# Substitutions in a nanobody against a Selenomonas helix-turn-helix protein

The target is a DNA-binding helix-turn-helix protein from Selenomonas.

Target sequence: MLNIERGEGEVRETKKKTNLLVARVASGKTQRQVAQEAQINERVYQNYEYDENEPRIRTAIRIADALGVKDVRSLWGGNPVRA

Starting nanobody, numbered sequentially along the chain: DVQLVESGGGLVQAGGSLRLSCAASGFTFSDYIMYWGRQAPGKGREWVSGIAPDGSIAAYASSVKGRFTISRDNAKNTLYLQMNNLKPEDTALYYCVKLLSPEYYYVSGDDPYFYWGQGTQVTVSS

This is the structural model for those sequences.
Amino acid sequence: MLNIERGEGEVRETKKKTNLLVARVASGKTQRQVAQEAQINERVYQNYEYDENEPRIRTAIRIADALGVKDVRSLWGGNPVRA
Amino acid sequence: DVQLVESGGGLVQAGGSLRLSCAASGFTFSDYIMYWGRQAPGKGREWVSGIAPDGSIAAYASSVKGRFTISRDNAKNTLYLQMNNLKPEDTALYYCVKLLSPEYYYVSGDDPYFYWGQGTQVTVSS
């Protein structure tokens, strides 16, 4: 049927370049690697990257540590790091 | 042609500092996540740090976090690595690294492809 084509296009086109996604790509790690290091399910991590849910503070700290990001506010604080 | 030209390496005593530069050309520098990588003698390549296209987010390997700072100047097409409190284990050939395509943000099972510069040697004596 046509469901795969519709869903496929939606996933690739609509995902925002969230600060978390950019930080993960900058860390050189896969979603699975970050999820394992942060001790969470990979699907739960993906929902954070796609801005579909927000982690609780302790989970956010573990994710920032896994990514090697010094400032958790750069991921979820709403204030981008200025150049 | 894409070119990444690293400079600023040298011989430094442990505890010292160096600042590396990478001059980029042949692509729209401000569109890309950029990285520093390194390779110590007889070892594999190691990721050191990466930085978002606009410089807003930086990530570091645990071995360098708190000592190294990545930055970029998009007006000058230049990537930087400030290295403080250098240790002998930081001795390596340091590479400026570019993700081959900005679309690789979605890689879930595939290795992304990277373009590596020629490198600049950093040697830290004890």

All structures and binding effects described here are computed, and none is measured.

## Gly55→Ala/Ala59→Gly

What happens when CDR2 gains one methyl group and loses another?

Prediction: Gly55→Ala/Ala59→Gly scores far below the starting design, which remains the template for further substitutions. Gly55 has no consistent contact, whereas Ala59 rests against target Ala26 and Ser27. The variant cannot be placed reliably on the target. Lost packing at position 59 is a plausible cause, though either substitution could be responsible.

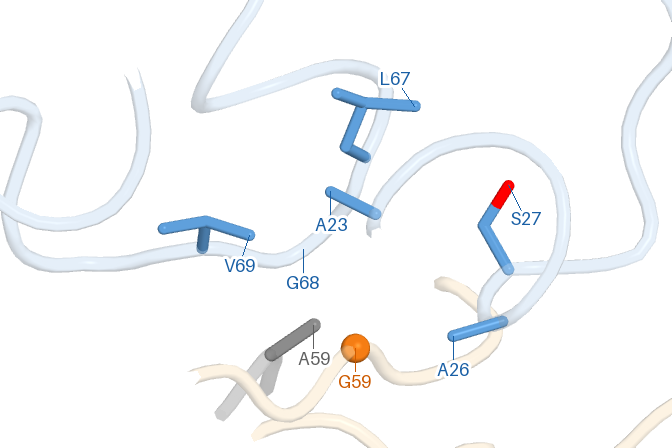
Ala59→Gly near target Ala26, Ser27 and Leu67, with the old side chain in gray, the new in orange and target residues in blue. Only one of the repeated predictions is pictured each time, with dashes for its possible hydrogen bonds; the text counts only contacts that most of the models share.

## Pro53→Glu/Gly109→Leu

How does an acid in CDR2 fare alongside a leucine in CDR3?

Prediction: Pro53→Glu/Gly109→Leu is predicted to improve binding and becomes the template. Pro53 only grazes target Val22, but negatively charged Glu53 forms a salt bridge with target Lys17. Leu109 brushes target Thr30, where glycine had no lasting contact. The nanobody also shifts, adding a backbone hydrogen bond between its Gly50 and target Ala26. The charge pair may explain the gain, but its effect is not isolated.

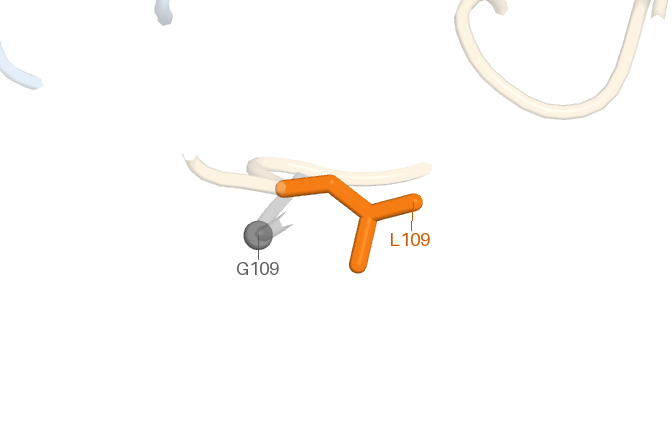
Gly109→Leu, with no target residue near enough to be drawn.

## Ile57→Thr

What does a smaller, polar side chain do at position 57?

Prediction: With Ile57→Thr, the modelled interaction gets weaker, so the template stays. In CDR2, Ile57 lies across Asn19, Val22 and Ala23 of a target helix. Threonine keeps only the Ala23 contact, and the shifted nanobody loses its Gly50 hydrogen bond. This largely nonpolar patch appears to prefer the larger hydrophobic side chain.

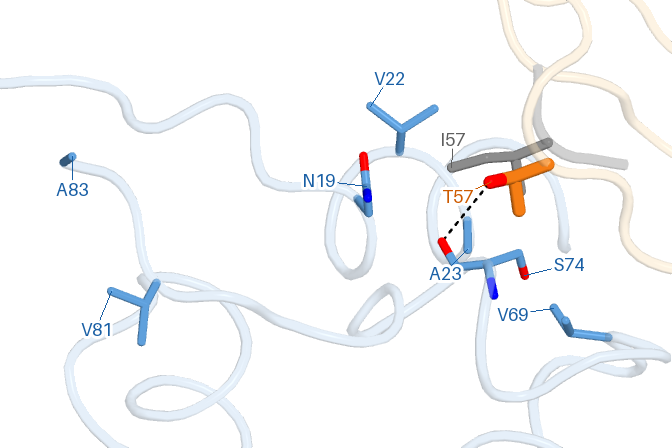
Ile57→Thr beside target Asn19, Val22 and Ala23.

## Ala59→Trp

What if position 59 carries a large aromatic group?

Prediction: Ala59→Trp is predicted to impair binding severely and is dropped. Alanine fits against target Ala26 and Ser27, while tryptophan yields no dependable bound structure. The indole ring probably needs more room than this site offers.

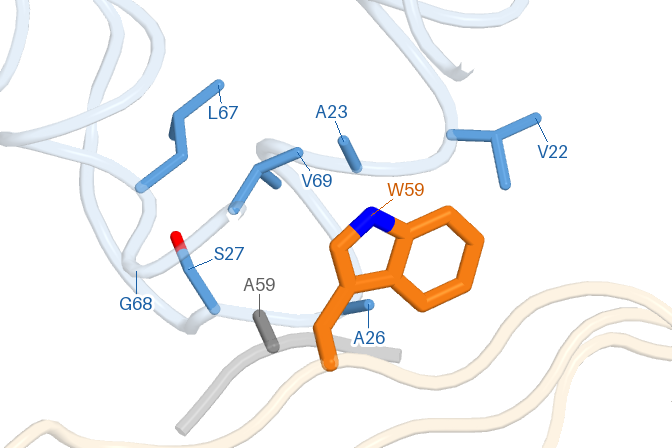
Ala59→Trp among target Ala26, Ser27, Leu67 and Gly68.

## Ile33→Val/Tyr35→Asn

How does the complex respond to two shorter side chains in CDR1?

Prediction: Ile33→Val/Tyr35→Asn scores far below the template and is set aside. Both original residues press against target Val25 and Ala26, and Tyr35 also hydrogen-bonds to the backbone of that valine. No trustworthy complex emerges for the variant. The shorter pair may fail to reach the helix, although their separate effects are unknown.

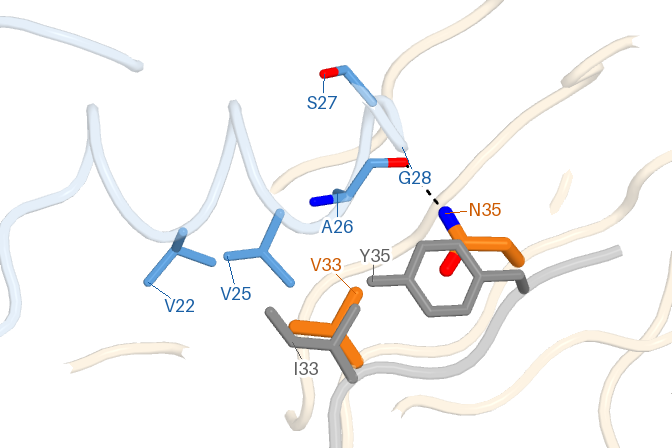
Ile33→Val/Tyr35→Asn facing target Val25 and Ala26.

## Glu53→Asp/Ala59→Gln

What follows from shortening the acid at 53 and lengthening residue 59?

Prediction: Glu53→Asp/Ala59→Gln is predicted to weaken binding greatly, leaving the template unchanged. The variant has no reliable binding arrangement. Aspartate might fall short of target Lys17, which glutamate reaches, or glutamine might crowd target Ala26 and Ser27, where alanine fits.

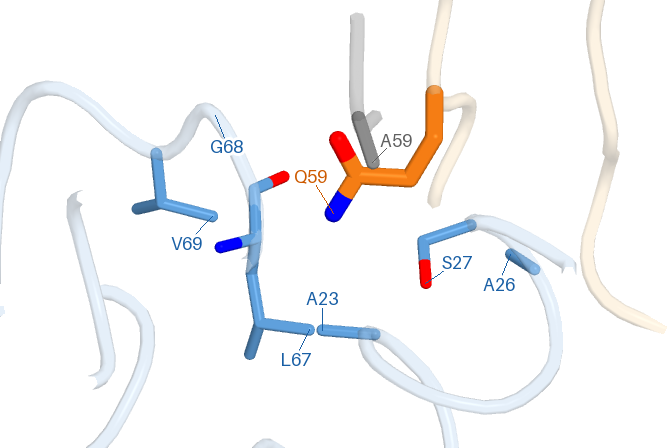
Ala59→Gln near target Ala26, Ser27 and Leu67.

## Gly50→Ser

What is the effect of adding a small side chain at position 50?

Prediction: The modelled interaction gets much weaker with Gly50→Ser, so glycine stays. In the template, this CDR2 residue bonds backbone to backbone with target Ala26. With serine, the nanobody's placement becomes uncertain. So close an approach may leave no space for a side chain, or may require a backbone shape that suits glycine.

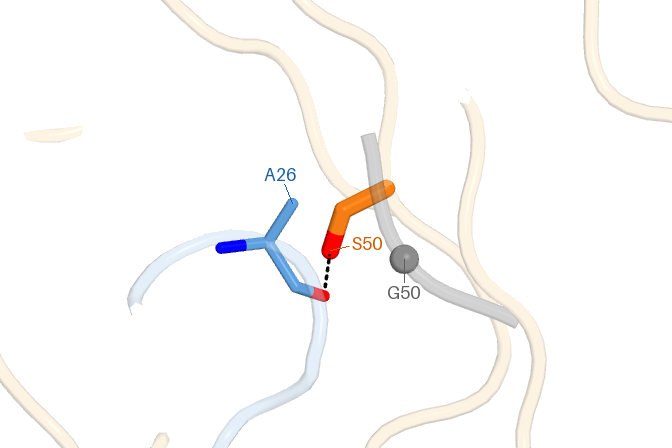
Gly50→Ser next to target Ala26.

## Val107→Ile/Leu109→Pro

How do a larger branched residue and a proline behave in CDR3?

Prediction: Val107→Ile/Leu109→Pro scores about level with the template and is not adopted. Position 107 trades a faint contact with target Arg24 for one with target Thr30. Pro109 skims that threonine, as leucine does, and also target Gly28. Such marginal contacts probably contribute little either way.

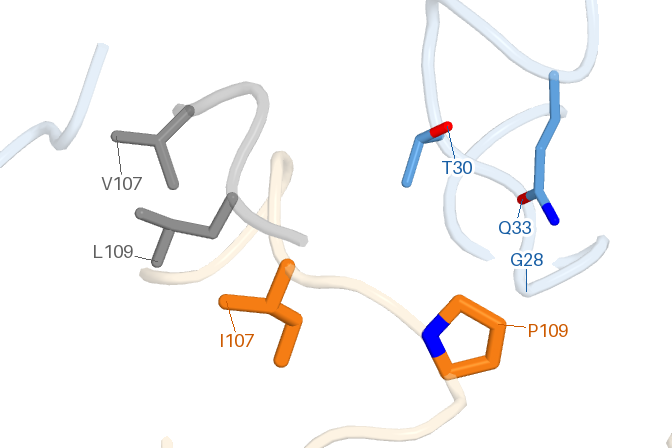
Val107→Ile/Leu109→Pro near target Gly28, Thr30 and Gln33, with the old binder overlaid on the new pose.

## Gly50→Tyr/Tyr106→Arg

What if CDR2 gains a tyrosine while CDR3 exchanges one for a positive charge?

Prediction: Gly50→Tyr/Tyr106→Arg is predicted to impair binding sharply and is discarded. In the template, Gly50 bonds to target Ala26 and Tyr106 leans on target Glu13. Although arginine could in principle pair with that glutamate, the variant gives no credible complex. Crowding at position 50 would agree with the serine result, but Arg106 may also contribute.

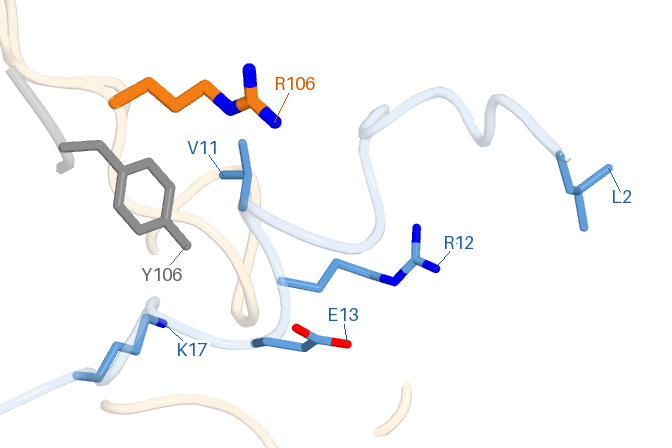
Tyr106→Arg near target Arg12, Glu13 and Lys17.

## Leu109→Trp

What does tryptophan do at position 109 of CDR3?

Prediction: Leu109→Trp leaves predicted binding essentially unchanged, and the template keeps leucine. In place of a glancing contact with target Thr30, Trp109 settles against target Gly28 and bonds with it backbone to backbone. The added contacts bring no clear benefit, and they do not reveal why.

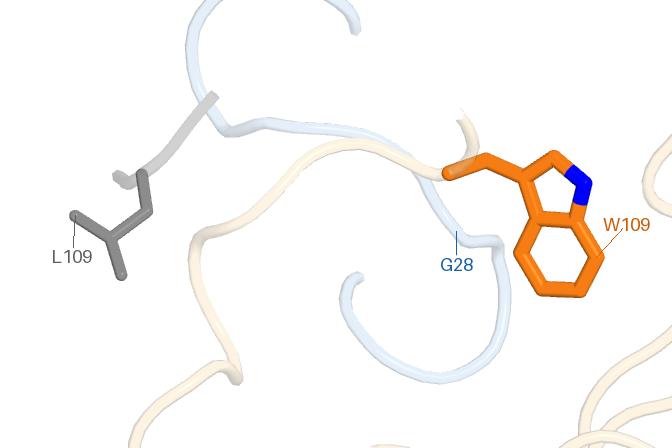
Leu109→Trp beside target Gly28, with the old binder superimposed on the new pose.

## Tyr105→Gln

What comes of replacing a CDR3 aromatic ring with a flexible amide?

Prediction: Tyr105→Gln scores above the template and replaces it. Tyr105 lies against target Lys17 and Val25, whereas glutamine only grazes the valine. As the nanobody shifts, its Tyr106 gains packing against target Val22 and Val25, and its Lys65 stops packing against target Lys70. Removing one ring may let its neighbor cover the hydrophobic helix face more effectively.

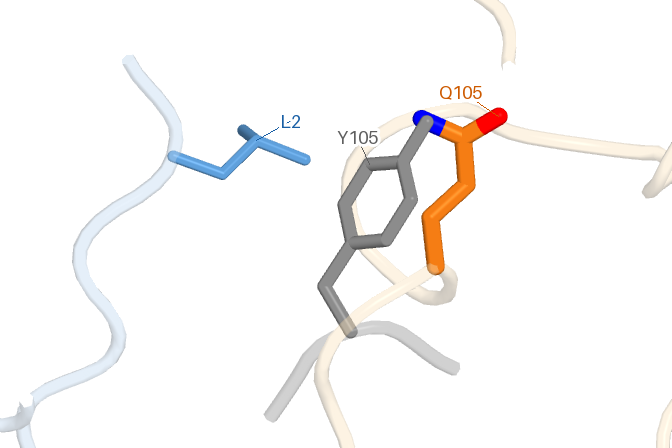
Tyr105→Gln with target Leu2, the old binder overlaid on the new pose.

## Ala59→Ser/Tyr113→Phe

What happens when position 59 gains a hydroxyl and position 113 loses one?

Prediction: Ala59→Ser/Tyr113→Phe is predicted to strengthen binding greatly and becomes the template. Ser59 retains alanine's packing against target Ala26 and Ser27 and adds a hydrogen bond to the backbone of target Leu67. Residue 113, in CDR3, has no persistent contact before or after. Serine's compact, polar side chain is thus the likelier cause, though it is not tested alone.

The nanobody moves too. Its Pro102 backbone bonds to target Lys17, Tyr104 rests on that lysine, and Lys65 packs against target Lys70 instead of Gly68. Its Tyr106 loses packing with target Lys17 and Leu21.

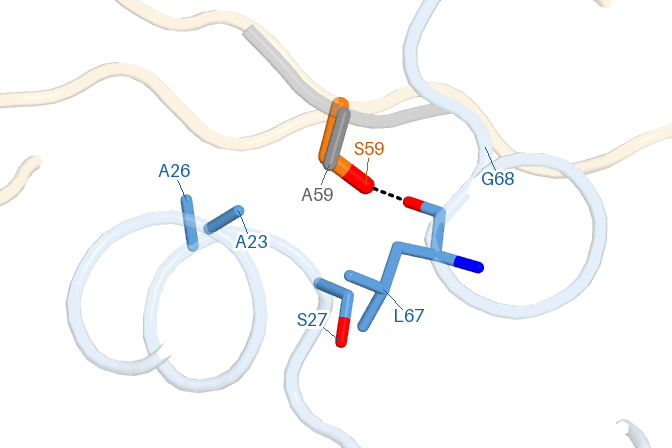
Ala59→Ser among target Ala26, Ser27 and Leu67.

## Tyr35→Trp/Ser59→Asn

How do larger hydrogen-bonding residues fare at positions 35 and 59?

Prediction: With Tyr35→Trp/Ser59→Asn, the modelled interaction gets far weaker, and the template stands. The hydrogen bonds to target Val25 and Leu67 survive, but neither residue still packs against target Ala26, and Trp35 sits on target Gly28. Nanobody Ile33 and Trp47 gain contacts, while Ile57 leaves target Asn19 and Val22 and framework Tyr60 loses its backbone bond to target Gly68. The extra bulk seems to displace the wider interface.

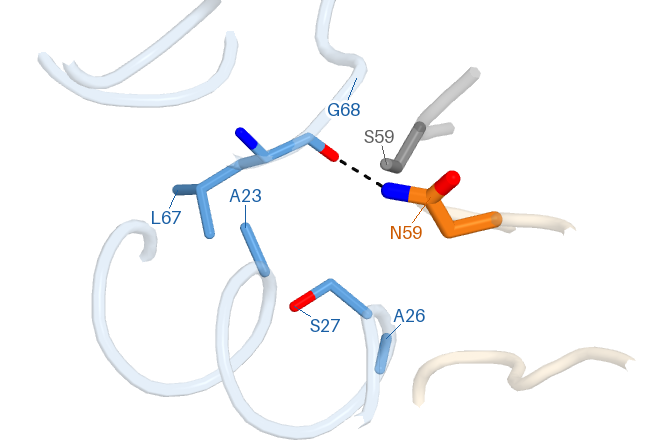
Ser59→Asn near target Ala26, Ser27 and Leu67.

## Ile51→Phe/Ser59→Glu

What do an aromatic ring and an acid do together in CDR2?

Prediction: Ile51→Phe/Ser59→Glu scores far below the template and is not kept. Ile51 only brushes target Ala26, while Ser59 packs there and bonds to target Leu67. The variant has no convincing placement. Glutamate is longer than serine and, when charged, cannot donate a side-chain hydrogen bond, which may matter here. Phenylalanine could also disturb the loop.

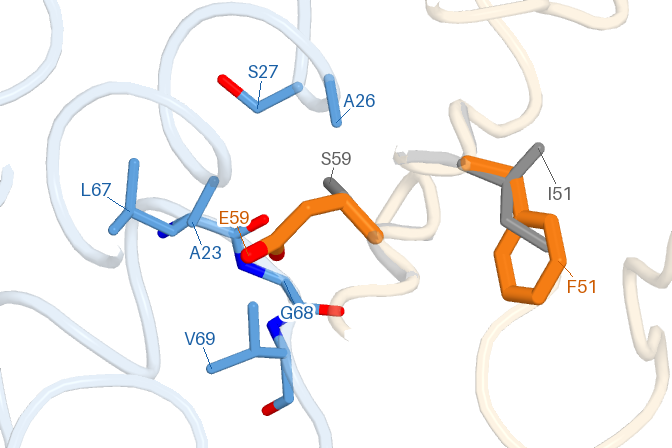
Ile51→Phe/Ser59→Glu near target Ala26, Ser27 and Leu67, with the variant overlaid on the earlier design's pose.

## Ile57→Val/Ser59→Glu

What if the same acid comes with valine at position 57?

Prediction: Ile57→Val/Ser59→Glu is predicted to weaken binding severely, so the template is retained. The bound arrangement is again unresolved. Valine may cover target Asn19, Val22 and Ala23 less fully than isoleucine, and serine's bond to target Leu67 may be lost. Two large losses sharing Glu59 cast suspicion on it without isolating it.

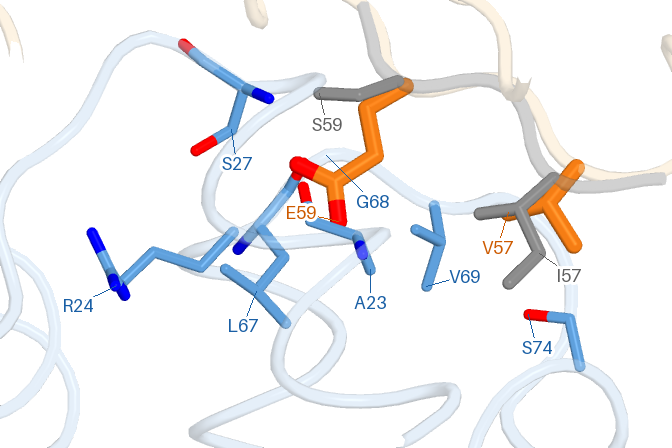
Ile57→Val/Ser59→Glu near target Ala23, Ser27 and Leu67, with the variant superimposed on the earlier design's pose.

## Tyr35→Pro/Ile51→Tyr

How does proline in CDR1 combine with tyrosine in CDR2?

Prediction: Tyr35→Pro/Ile51→Tyr scores far below the template and is not carried forward. Pro35 loses tyrosine's packing against target Val25 and Ala26 along with its hydrogen bond, while Tyr51, like isoleucine, merely skims target Ala26. Nanobody Ile33 and Trp47 gain contacts, but Tyr60 leaves target Lys70, and Lys65 and Pro102 lose their bonds to target Val69 and Lys17, respectively. Losing Tyr35 as an anchor is a plausible reason, though Tyr51 may share the blame.

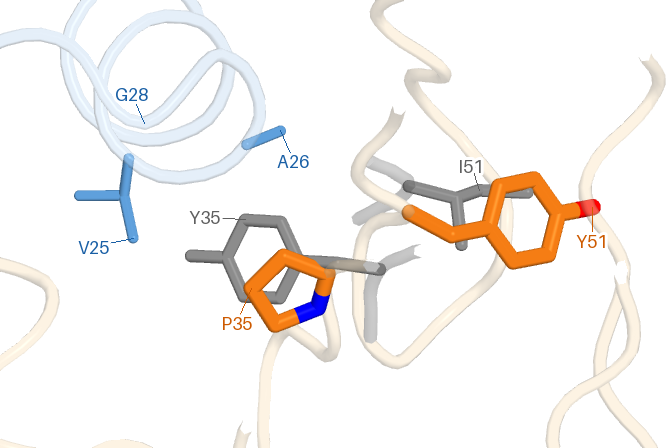
Tyr35→Pro/Ile51→Tyr facing target Val25, Ala26 and Gly28.

## What the target wants from a binder

The best design overall carries Pro53→Glu/Ala59→Ser/Tyr105→Gln/Gly109→Leu/Tyr113→Phe. It scores far above the start, and its interface is modelled with confidence.

Final sequence: DVQLVESGGGLVQAGGSLRLSCAASGFTFSDYIMYWGRQAPGKGREWVSGIAEDGSIASYASSVKGRFTISRDNAKNTLYLQMNNLKPEDTALYYCVKLLSPEYQYVSLDDPFFYWGQGTQVTVSS

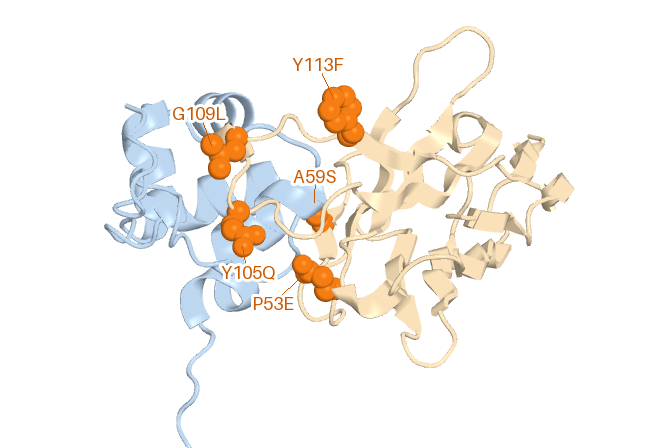
The whole final complex, with the target in pale blue, the binder in pale orange and side chains that differ from the start as orange spheres.

The predictions favor hydrophobic cover for the target helix around Val22, Val25 and Ala26, supplied by nanobody Ile33, Tyr35, Ile57 and Tyr104, with Tyr35 also bonding to the helix backbone. Polar contacts flank this core. Target Lys17 meets the nanobody's acidic Glu53, its Pro102 backbone and Gln105, which is preferred to tyrosine. The target backbone from Leu67 to Val69 forms hydrogen bonds with nanobody Ser59, Tyr60 and Lys65.

Where the chains approach closely, the predictions favor small binder residues: glycine at 50, and serine or alanine at 59. They argue against a side chain at 50, threonine at 57 and bulk at 59. On the weaker evidence of paired substitutions, they also discourage glycine or an acid at 59 and replacing Tyr35. Positions 107 and 109 appear tolerant, with little predicted gain from the further changes tried there.